A lone histidine sits amid arginines and lysines at this site on the target, a DUF1819 family protein from Lacticaseibacillus. Facing it is an acidic minibinder of 64 residues. All structures here are computed models of the pair, and all outcomes are predictions drawn from them, not measurements.

Target sequence: MAQGEETSTSTQLLETPAMLSQHATDLLISLMYADRLGSQASGSKKRLSFRGGRQFFEDFGQLAGIGSRTIMKRARLELQVSGALLADRHRTHKHYQLANDPWTLFKQYNGLMTSPILATRTYTADEFEQLLKISGDFSENFPLEAAGTVLIKAAIFGSNQPLIYAVSQAAYDRLLKAELTLKIANSKHRVDDSRAVIIQTWSVDPATVSRRLHGGISTPQADPIHLYLSLLTTDSIKAQTEAAQLVETILH

Starting binder: DVKILSAQINYDEDGDLDFVSFIDENGESSEADADDIDNPEEIQKIKDLADSGRFNELKDFLRD

Here is the predicted structure of the unmutated complex.
Amino acid sequence: MAQGEETSTSTQLLETPAMLSQHATDLLISLMYADRLGSQASGSKKRLSFRGGRQFFEDFGQLAGIGSRTIMKRARLELQVSGALLADRHRTHKHYQLANDPWTLFKQYNGLMTSPILATRTYTADEFEQLLKISGDFSENFPLEAAGTVLIKAAIFGSNQPLIYAVSQAAYDRLLKAELTLKIANSKHRVDDSRAVIIQTWSVDPATVSRRLHGGISTPQADPIHLYLSLLTTDSIKAQTEAAQLVETILH
Amino acid sequence: DVKILSAQINYDEDGDLDFVSFIDENGESSEADADDIDNPEEIQKIKDLADSGRFNELKDFLRD
């Protein structure tokens, strides 16, 4: 109970908003895209109403990377406590809607969102070319596309930055298996090549999210919100600013 | 209406209501969601209806 500790610890705890968990972040993003797409299709400015219960899990579980109804309930409750999601009673059950339009919610909540990056693997350009040769010699037994879905660019379009790809957990597991097959020695040959290729494992399947955002059409680019969050750990304010502009374009 | 012969209340990993399973007189199963019900009086009503064997009323109460 010493005098020197009480002011700083208590003040910091009381002033810091709670971060959204990984699942709550990914759920919120899924709902924001659904609301935006619904508004575009209907021409209405009203918030889209989401049915609760099993239907909510069926509609958003895959997109948000949530594999159980219990985890979905916890993520949904996080969003309700944070004020991002509102409940409306329908008989004994509830429907949900976003508290605001998606662009306004992004501005309010992006600082509380968790990055989708779960793991990072770096290859030299030569190592990556070898992985592609297995798939692209074009025989195939391992295209990175086939191993884990489409490789999704997690970079600003047209950037001269190193190649950064996002993959699902399943794709990452297949990548590790392919790496063992090729006997690529990653750790001892430091990545000094300016052409390094970075593979990020994301909390969601980036191909699924991108395809849902583009009307079911496969697109090799990450959705703007997860892209923005993935770039927050970089030193490039320019890349972060450009990604935020992409988010505004899709949500506004 | 088809007579409901049994009901089972199912709970999630947190111990909260998840769904109620029903078996009807034809042997067919069905489920009713309950994972968005947090009102204590409604939760108790669900338990009371199940305990008293009033399964058709329970299913109707949970109707979406």

Each variant is made from, and compared with, the best design so far, called the template. Mutations are always in the binder.

Problem: Asp60, in the binder's second helix, only grazes target Arg91. What does D60R do?

Solution: It is predicted to be neutral, and the template stays. Arg60 finds no lasting partner, and binder Arg63 loses its backbone hydrogen bond to Arg91. This side chain probably matters little to the interface.

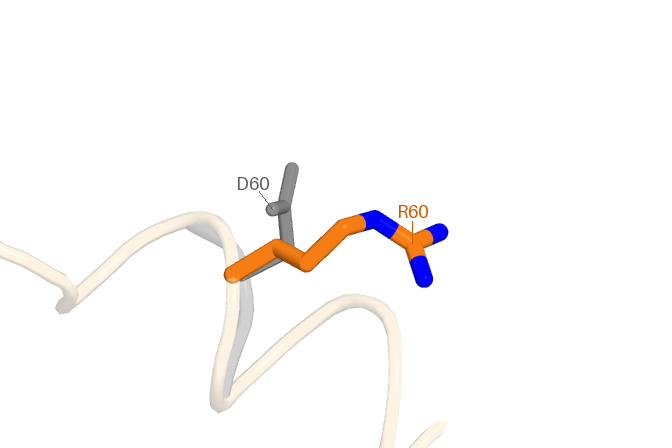
D60R, with the old side chain gray and the new one orange; target residues, blue in close-ups, are too distant to appear. Only one of the repeated predictions is pictured each time, with dashes for its possible hydrogen bonds; some don't hold up in repeat predictions, and the text doesn't count them.

Problem: Glu31, in the binder's third strand, forms a salt bridge with target Arg54, as Glu42, in the first helix, does with target Arg89. How do E31Y and E42M fare together?

Solution: The variant outperforms the template in silico and replaces it. Tyr31 lies against Arg54 and hydrogen-bonds to it, while Met42 brushes target Arg89, Arg91 and Thr92. Binder Asp33 loses its bridge to Arg54. The contacts do not explain the gain, and neither mutation can be credited alone.

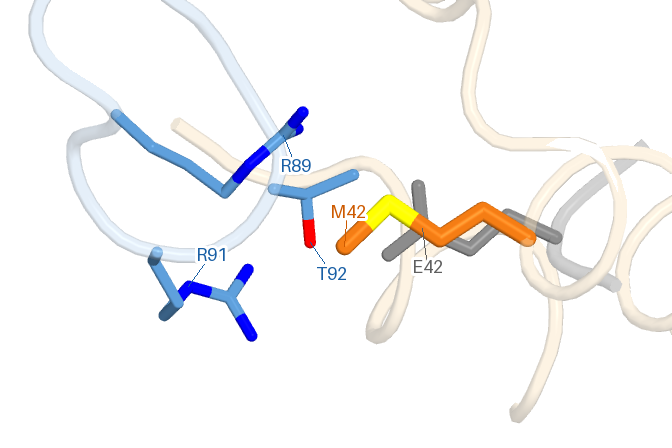
E42M beside target Arg89, Arg91 and Thr92.

Problem: Binder loop residue Asp38 pairs with target Lys94, and Asp60 now hydrogen-bonds through its backbone to target Arg91. What follows from D38Q with D60E?

Solution: The predicted effect is strongly negative, and the binder cannot be placed reliably. Since position 60 tolerates arginine, losing the charge at 38 is the likelier cause, though it is not tested alone.

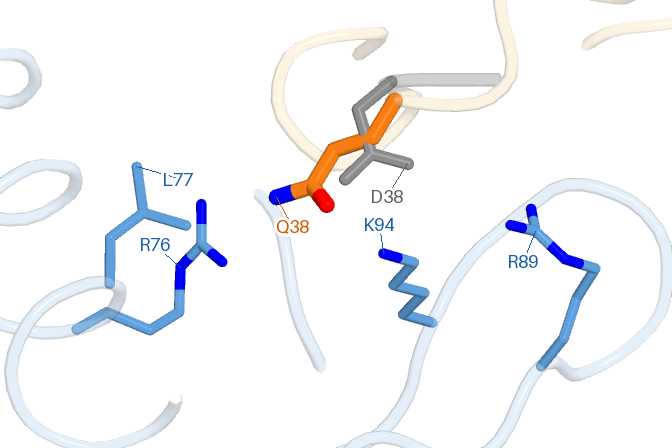
D38Q overlaid on the template's pose, near target Arg76, Arg89 and Lys94.

Problem: Asp35, in the same binder loop as Asp38, forms a salt bridge with target Arg69. How does D35Q compare?

Solution: It is predicted to strengthen binding and is kept. Gln35 hydrogen-bonds to the backbone of Arg69, although binder Asp33 also loses its bridge to that arginine. An amide can donate hydrogen bonds and may ease repulsion in a loop crowded with acids.

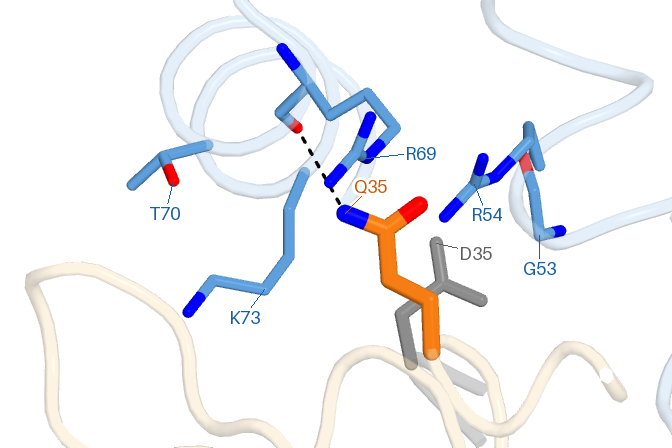
D35Q with target Arg54, Arg69, Thr70 and Lys73.

Problem: Binder loop residue Asn39 has no stable contact with the target. What is the effect of N39E?

Solution: The mutation is predicted to be beneficial and joins the template. Glu39 forms a salt bridge with target Arg89, and binder Asp36 gains contacts with target Gly52, Gly53 and Arg89. Some hydrogen bonds to target Thr92 and His93 disappear, but the new charge pair and resettled loop appear to outweigh them.

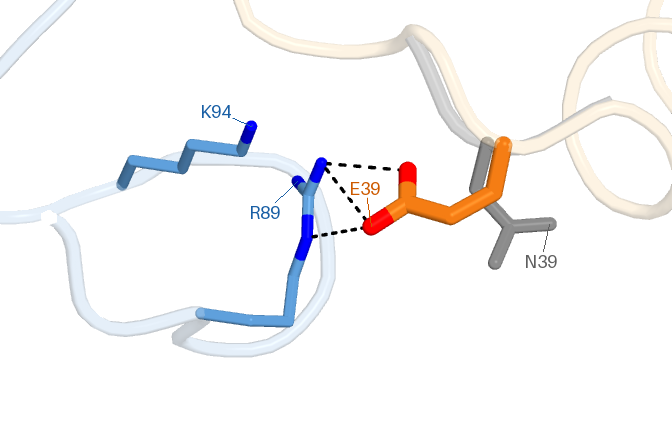
N39E near target Arg89 and Lys94.

Problem: Binder Asp36 nestles against target Gly52, His93 and Lys94, hydrogen-bonding to Arg89, Tyr96 and the backbones of Gly53 and Lys94. Binder Glu39 pairs with Arg89. What happens with D36G and E39D?

Solution: This variant is inferior by the score and is dropped. Asp39 still reaches Arg89, but Gly36 merely skims Lys94, which suggests that the missing Asp36 network is responsible.

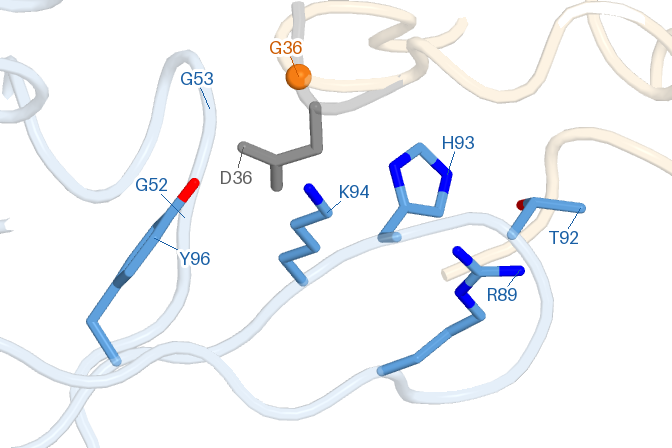
D36G among target Gly53, His93, Lys94 and Tyr96.

Problem: Asp14, in an earlier binder loop, forms salt bridges with Lys73 and Arg74 on a target helix. What does D14Q change?

Solution: It is predicted to weaken binding greatly. Gln14 rests against target Thr70 without those bridges, and binder Asp64 loses its bridge to target Arg91. A neutral amide apparently cannot stand in for the charge here.

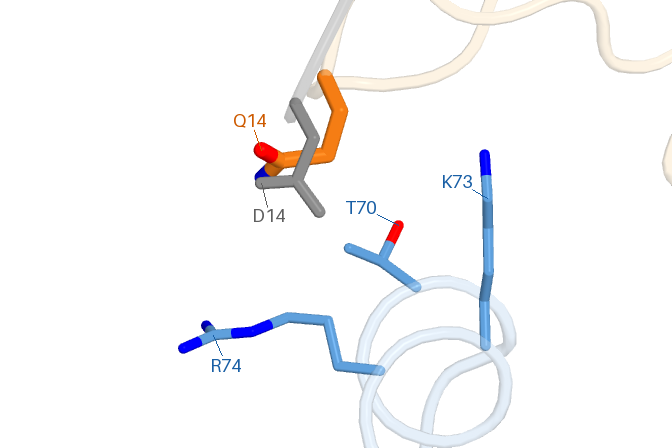
D14Q facing target Thr70, Lys73 and Arg74.

Problem: Binder Asp14 pairs with target Lys73 and Arg74, while Asp36 bonds to the target backbone at Gly53 and Lys94. How do D14Y and D36L perform?

Solution: They underperform badly in silico, yielding no dependable model of the complex. Neither tyrosine nor leucine supplies a carboxylate, so either mutation could be responsible.

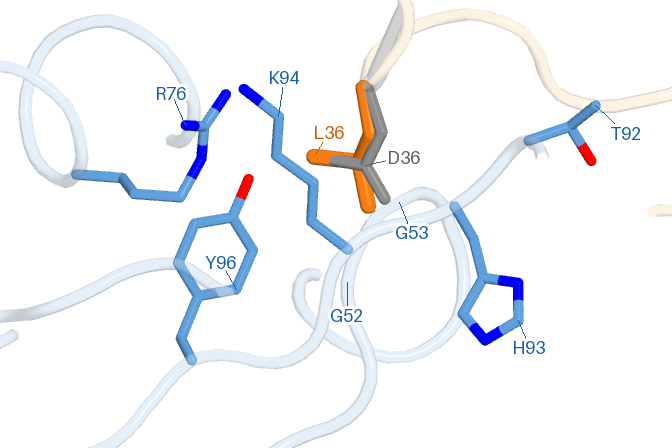
D36L superimposed on the template's pose, with target Gly53, His93, Lys94 and Tyr96.

Problem: Beside binder Asp36 and its hydrogen bonds, Ile37 lightly touches target Arg89 and Thr92. What comes of D36W with I37V?

Solution: The pair is predicted to be highly deleterious, and no clear binding arrangement emerges. Tryptophan probably fits poorly where a small acid meets the target backbone, although valine's share is unknown.

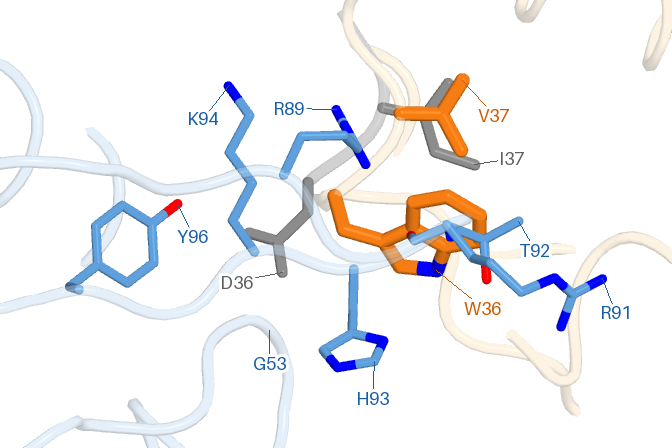
D36W and I37V laid onto the template's pose, near target Arg89, Thr92, His93 and Lys94.

Problem: Asp33, in the binder's third strand, sits against target Gly53 and hydrogen-bonds to the backbone of Arg54. Binder Asp36 bonds to Gly53 too. What do D33E and D36Q do?

Solution: The variant is far inferior by the score, and its placement is uncertain. Both side chains grow by a carbon and one loses its charge, which may spoil the close fit to the target backbone.

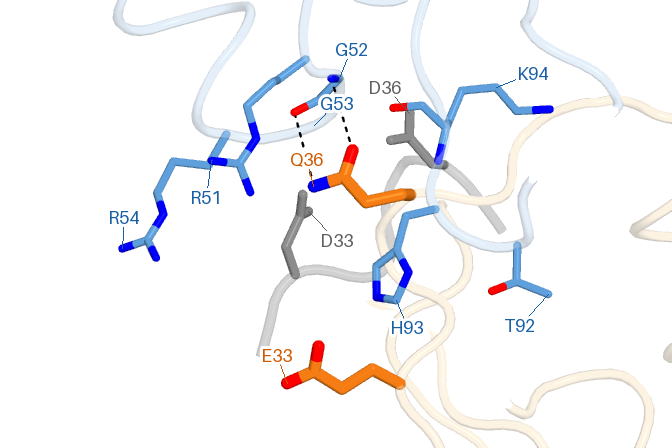
D36Q and D33E with target Gly53, Arg54, His93 and Lys94.

Problem: The binder's last residue, Asp64, pairs with target Arg91 and, like Asp36, leans on target His93. What is expected of D36P with D64K?

Solution: Binding is predicted to weaken sharply, with no trustworthy docking. Proline lacks aspartate's hydrogen-bonding side chain and constrains the loop, while lysine brings positive charge toward a positive surface. Both may contribute.

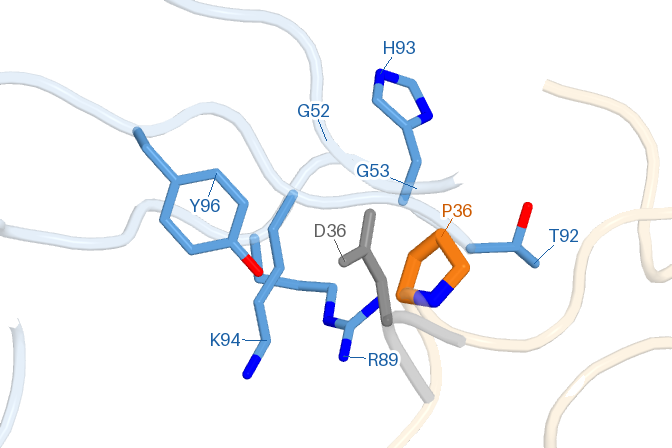
D36P placed on the template's pose, beside target Gly53, His93, Lys94 and Tyr96.

Problem: Binder loop residue Asp12 touches target Thr70 and forms a salt bridge with Lys73. Where does D12T rank?

Solution: It underperforms the template by a wide margin in silico. Thr12 hardly reaches Thr70, and the bridges from binder Asp14 to Lys73 and from Asp64 to target Arg91 also vanish. Asp12 may both attract the lysine and position its acidic neighbour.

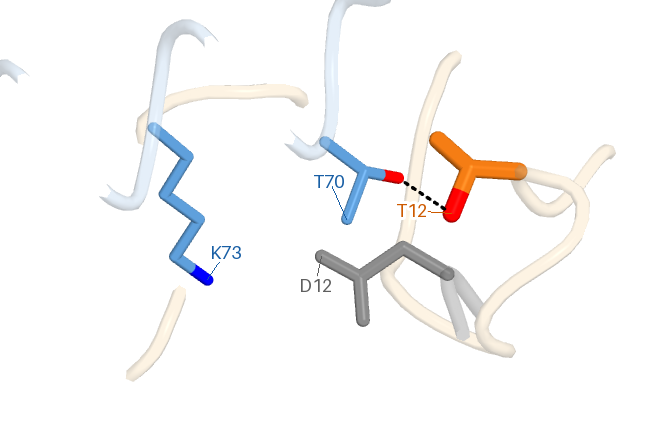
D12T next to target Thr70 and Lys73.

Problem: Binder Tyr31 by now has no persistent target contact, and Ile37 only grazes target Arg89 and Thr92. What results from Y31E with I37A?

Solution: The predicted effect is positive, and both mutations enter the template. Glu31 regains its bridge to target Arg54, while Ala37 settles against Thr92 with a hydrogen bond between their backbones. The binder backbone at Asp60 and Phe61 also bonds to target Arg91. Alanine may let the loop approach more closely, but the restored charge could matter as much.

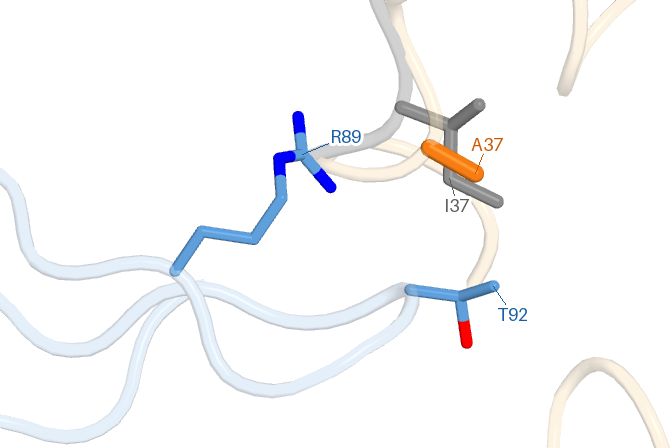
I37A alongside target Arg89 and Thr92.

Problem: Binder Asp14 bridges to target Lys73 and Arg74, and Asp18, in the second strand, to target Arg69. How do D14N and D18I fare?

Solution: Together they are predicted to be strongly deleterious. Asn14 makes only glancing contact, Ile18 lies against Arg69, and binder Asp12 loses its bridge to Lys73. Binder Asp33 picks up Arg69, but this seems too little to offset the lost charges.

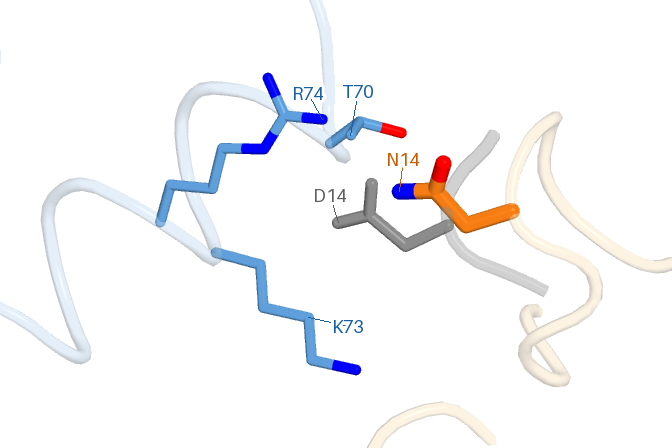
D14N opposite target Thr70, Lys73 and Arg74.

Problem: Binder Asp38 now pairs with target Arg89 and Lys94. What does D38E do?

Solution: The predicted effect is negative, so aspartate stays. Glu38 keeps Lys94 but trades Arg89 for target Arg76, and binder Ala37 loses its backbone bond to target Thr92. The extra length probably shifts the loop, even though binder Glu39 gains a bridge to Lys94.

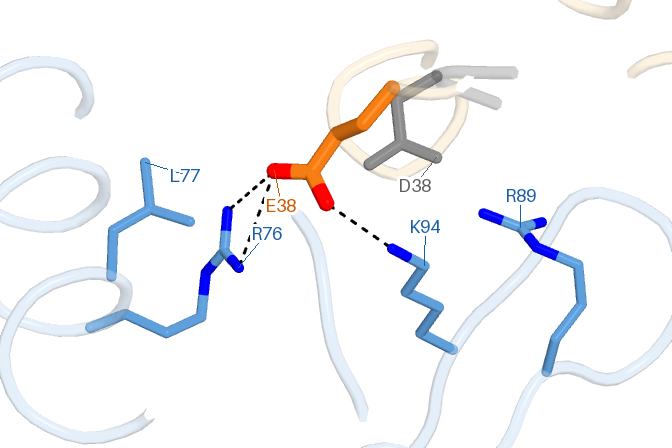
D38E amid target Arg76, Arg89 and Lys94.

Problem: Binder Asp12 pairs with target Lys73, and Asp33 meets target Gly53 and the backbone of Arg54. What follows from D12K with D33E?

Solution: The variant is greatly inferior by the score and has no reliable bound position. Lys12 would likely repel Lys73, and Glu33 may be too long, but their effects cannot be separated.

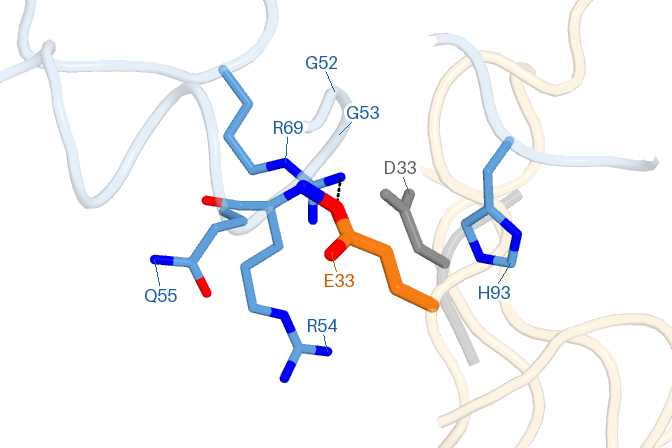
D33E near target Gly53, Arg54 and Arg69.

The best design overall carries D35Q, I37A, N39E and E42M, with position 31 back to glutamate. It far outperforms the starting binder in silico, and its interface is modelled with confidence.

Final binder: DVKILSAQINYDEDGDLDFVSFIDENGESSEADAQDADEPEMIQKIKDLADSGRFNELKDFLRD

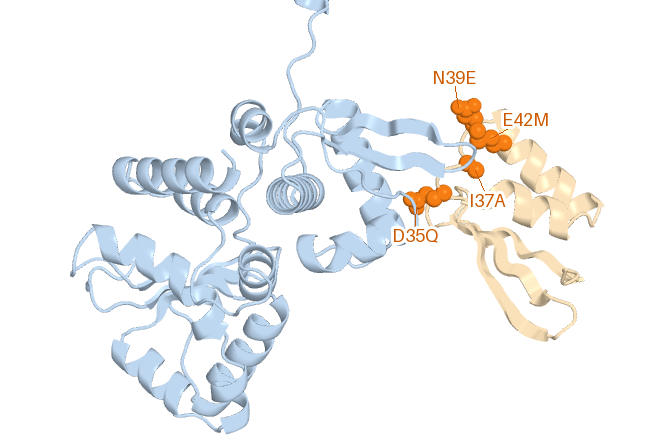
The whole final complex, with the target pale blue, the binder pale orange and side chains that differ from the start as orange spheres.

The predictions favor a binder that meets this basic surface with precisely placed acids. Binder Asp12, Asp14, Asp16 and Asp18 face target Arg69, Lys73 and Arg74, with the clearest evidence for keeping the charge at 12 and 14. Short aspartates also appear to suit 33 and 36, which bond to the target backbone, and 38, which pairs with target Arg89 and Lys94. Every variant replacing Asp36 ranks lower, although each carries a second mutation.

Around this core, the models favor a neutral amide at binder position 35 and glutamate at 39, though the latter's salt bridge does not persist in the final model. Glutamate at 31, small alanine at 37 and methionine at 42 have support only from paired mutations. The binder's tail holds target Arg91, Thr92 and His93 largely through backbone hydrogen bonds. The predictions argue against neutralizing or reversing the core charges, lengthening the closely fitted aspartates, and putting glycine, proline or a bulky side chain at 36.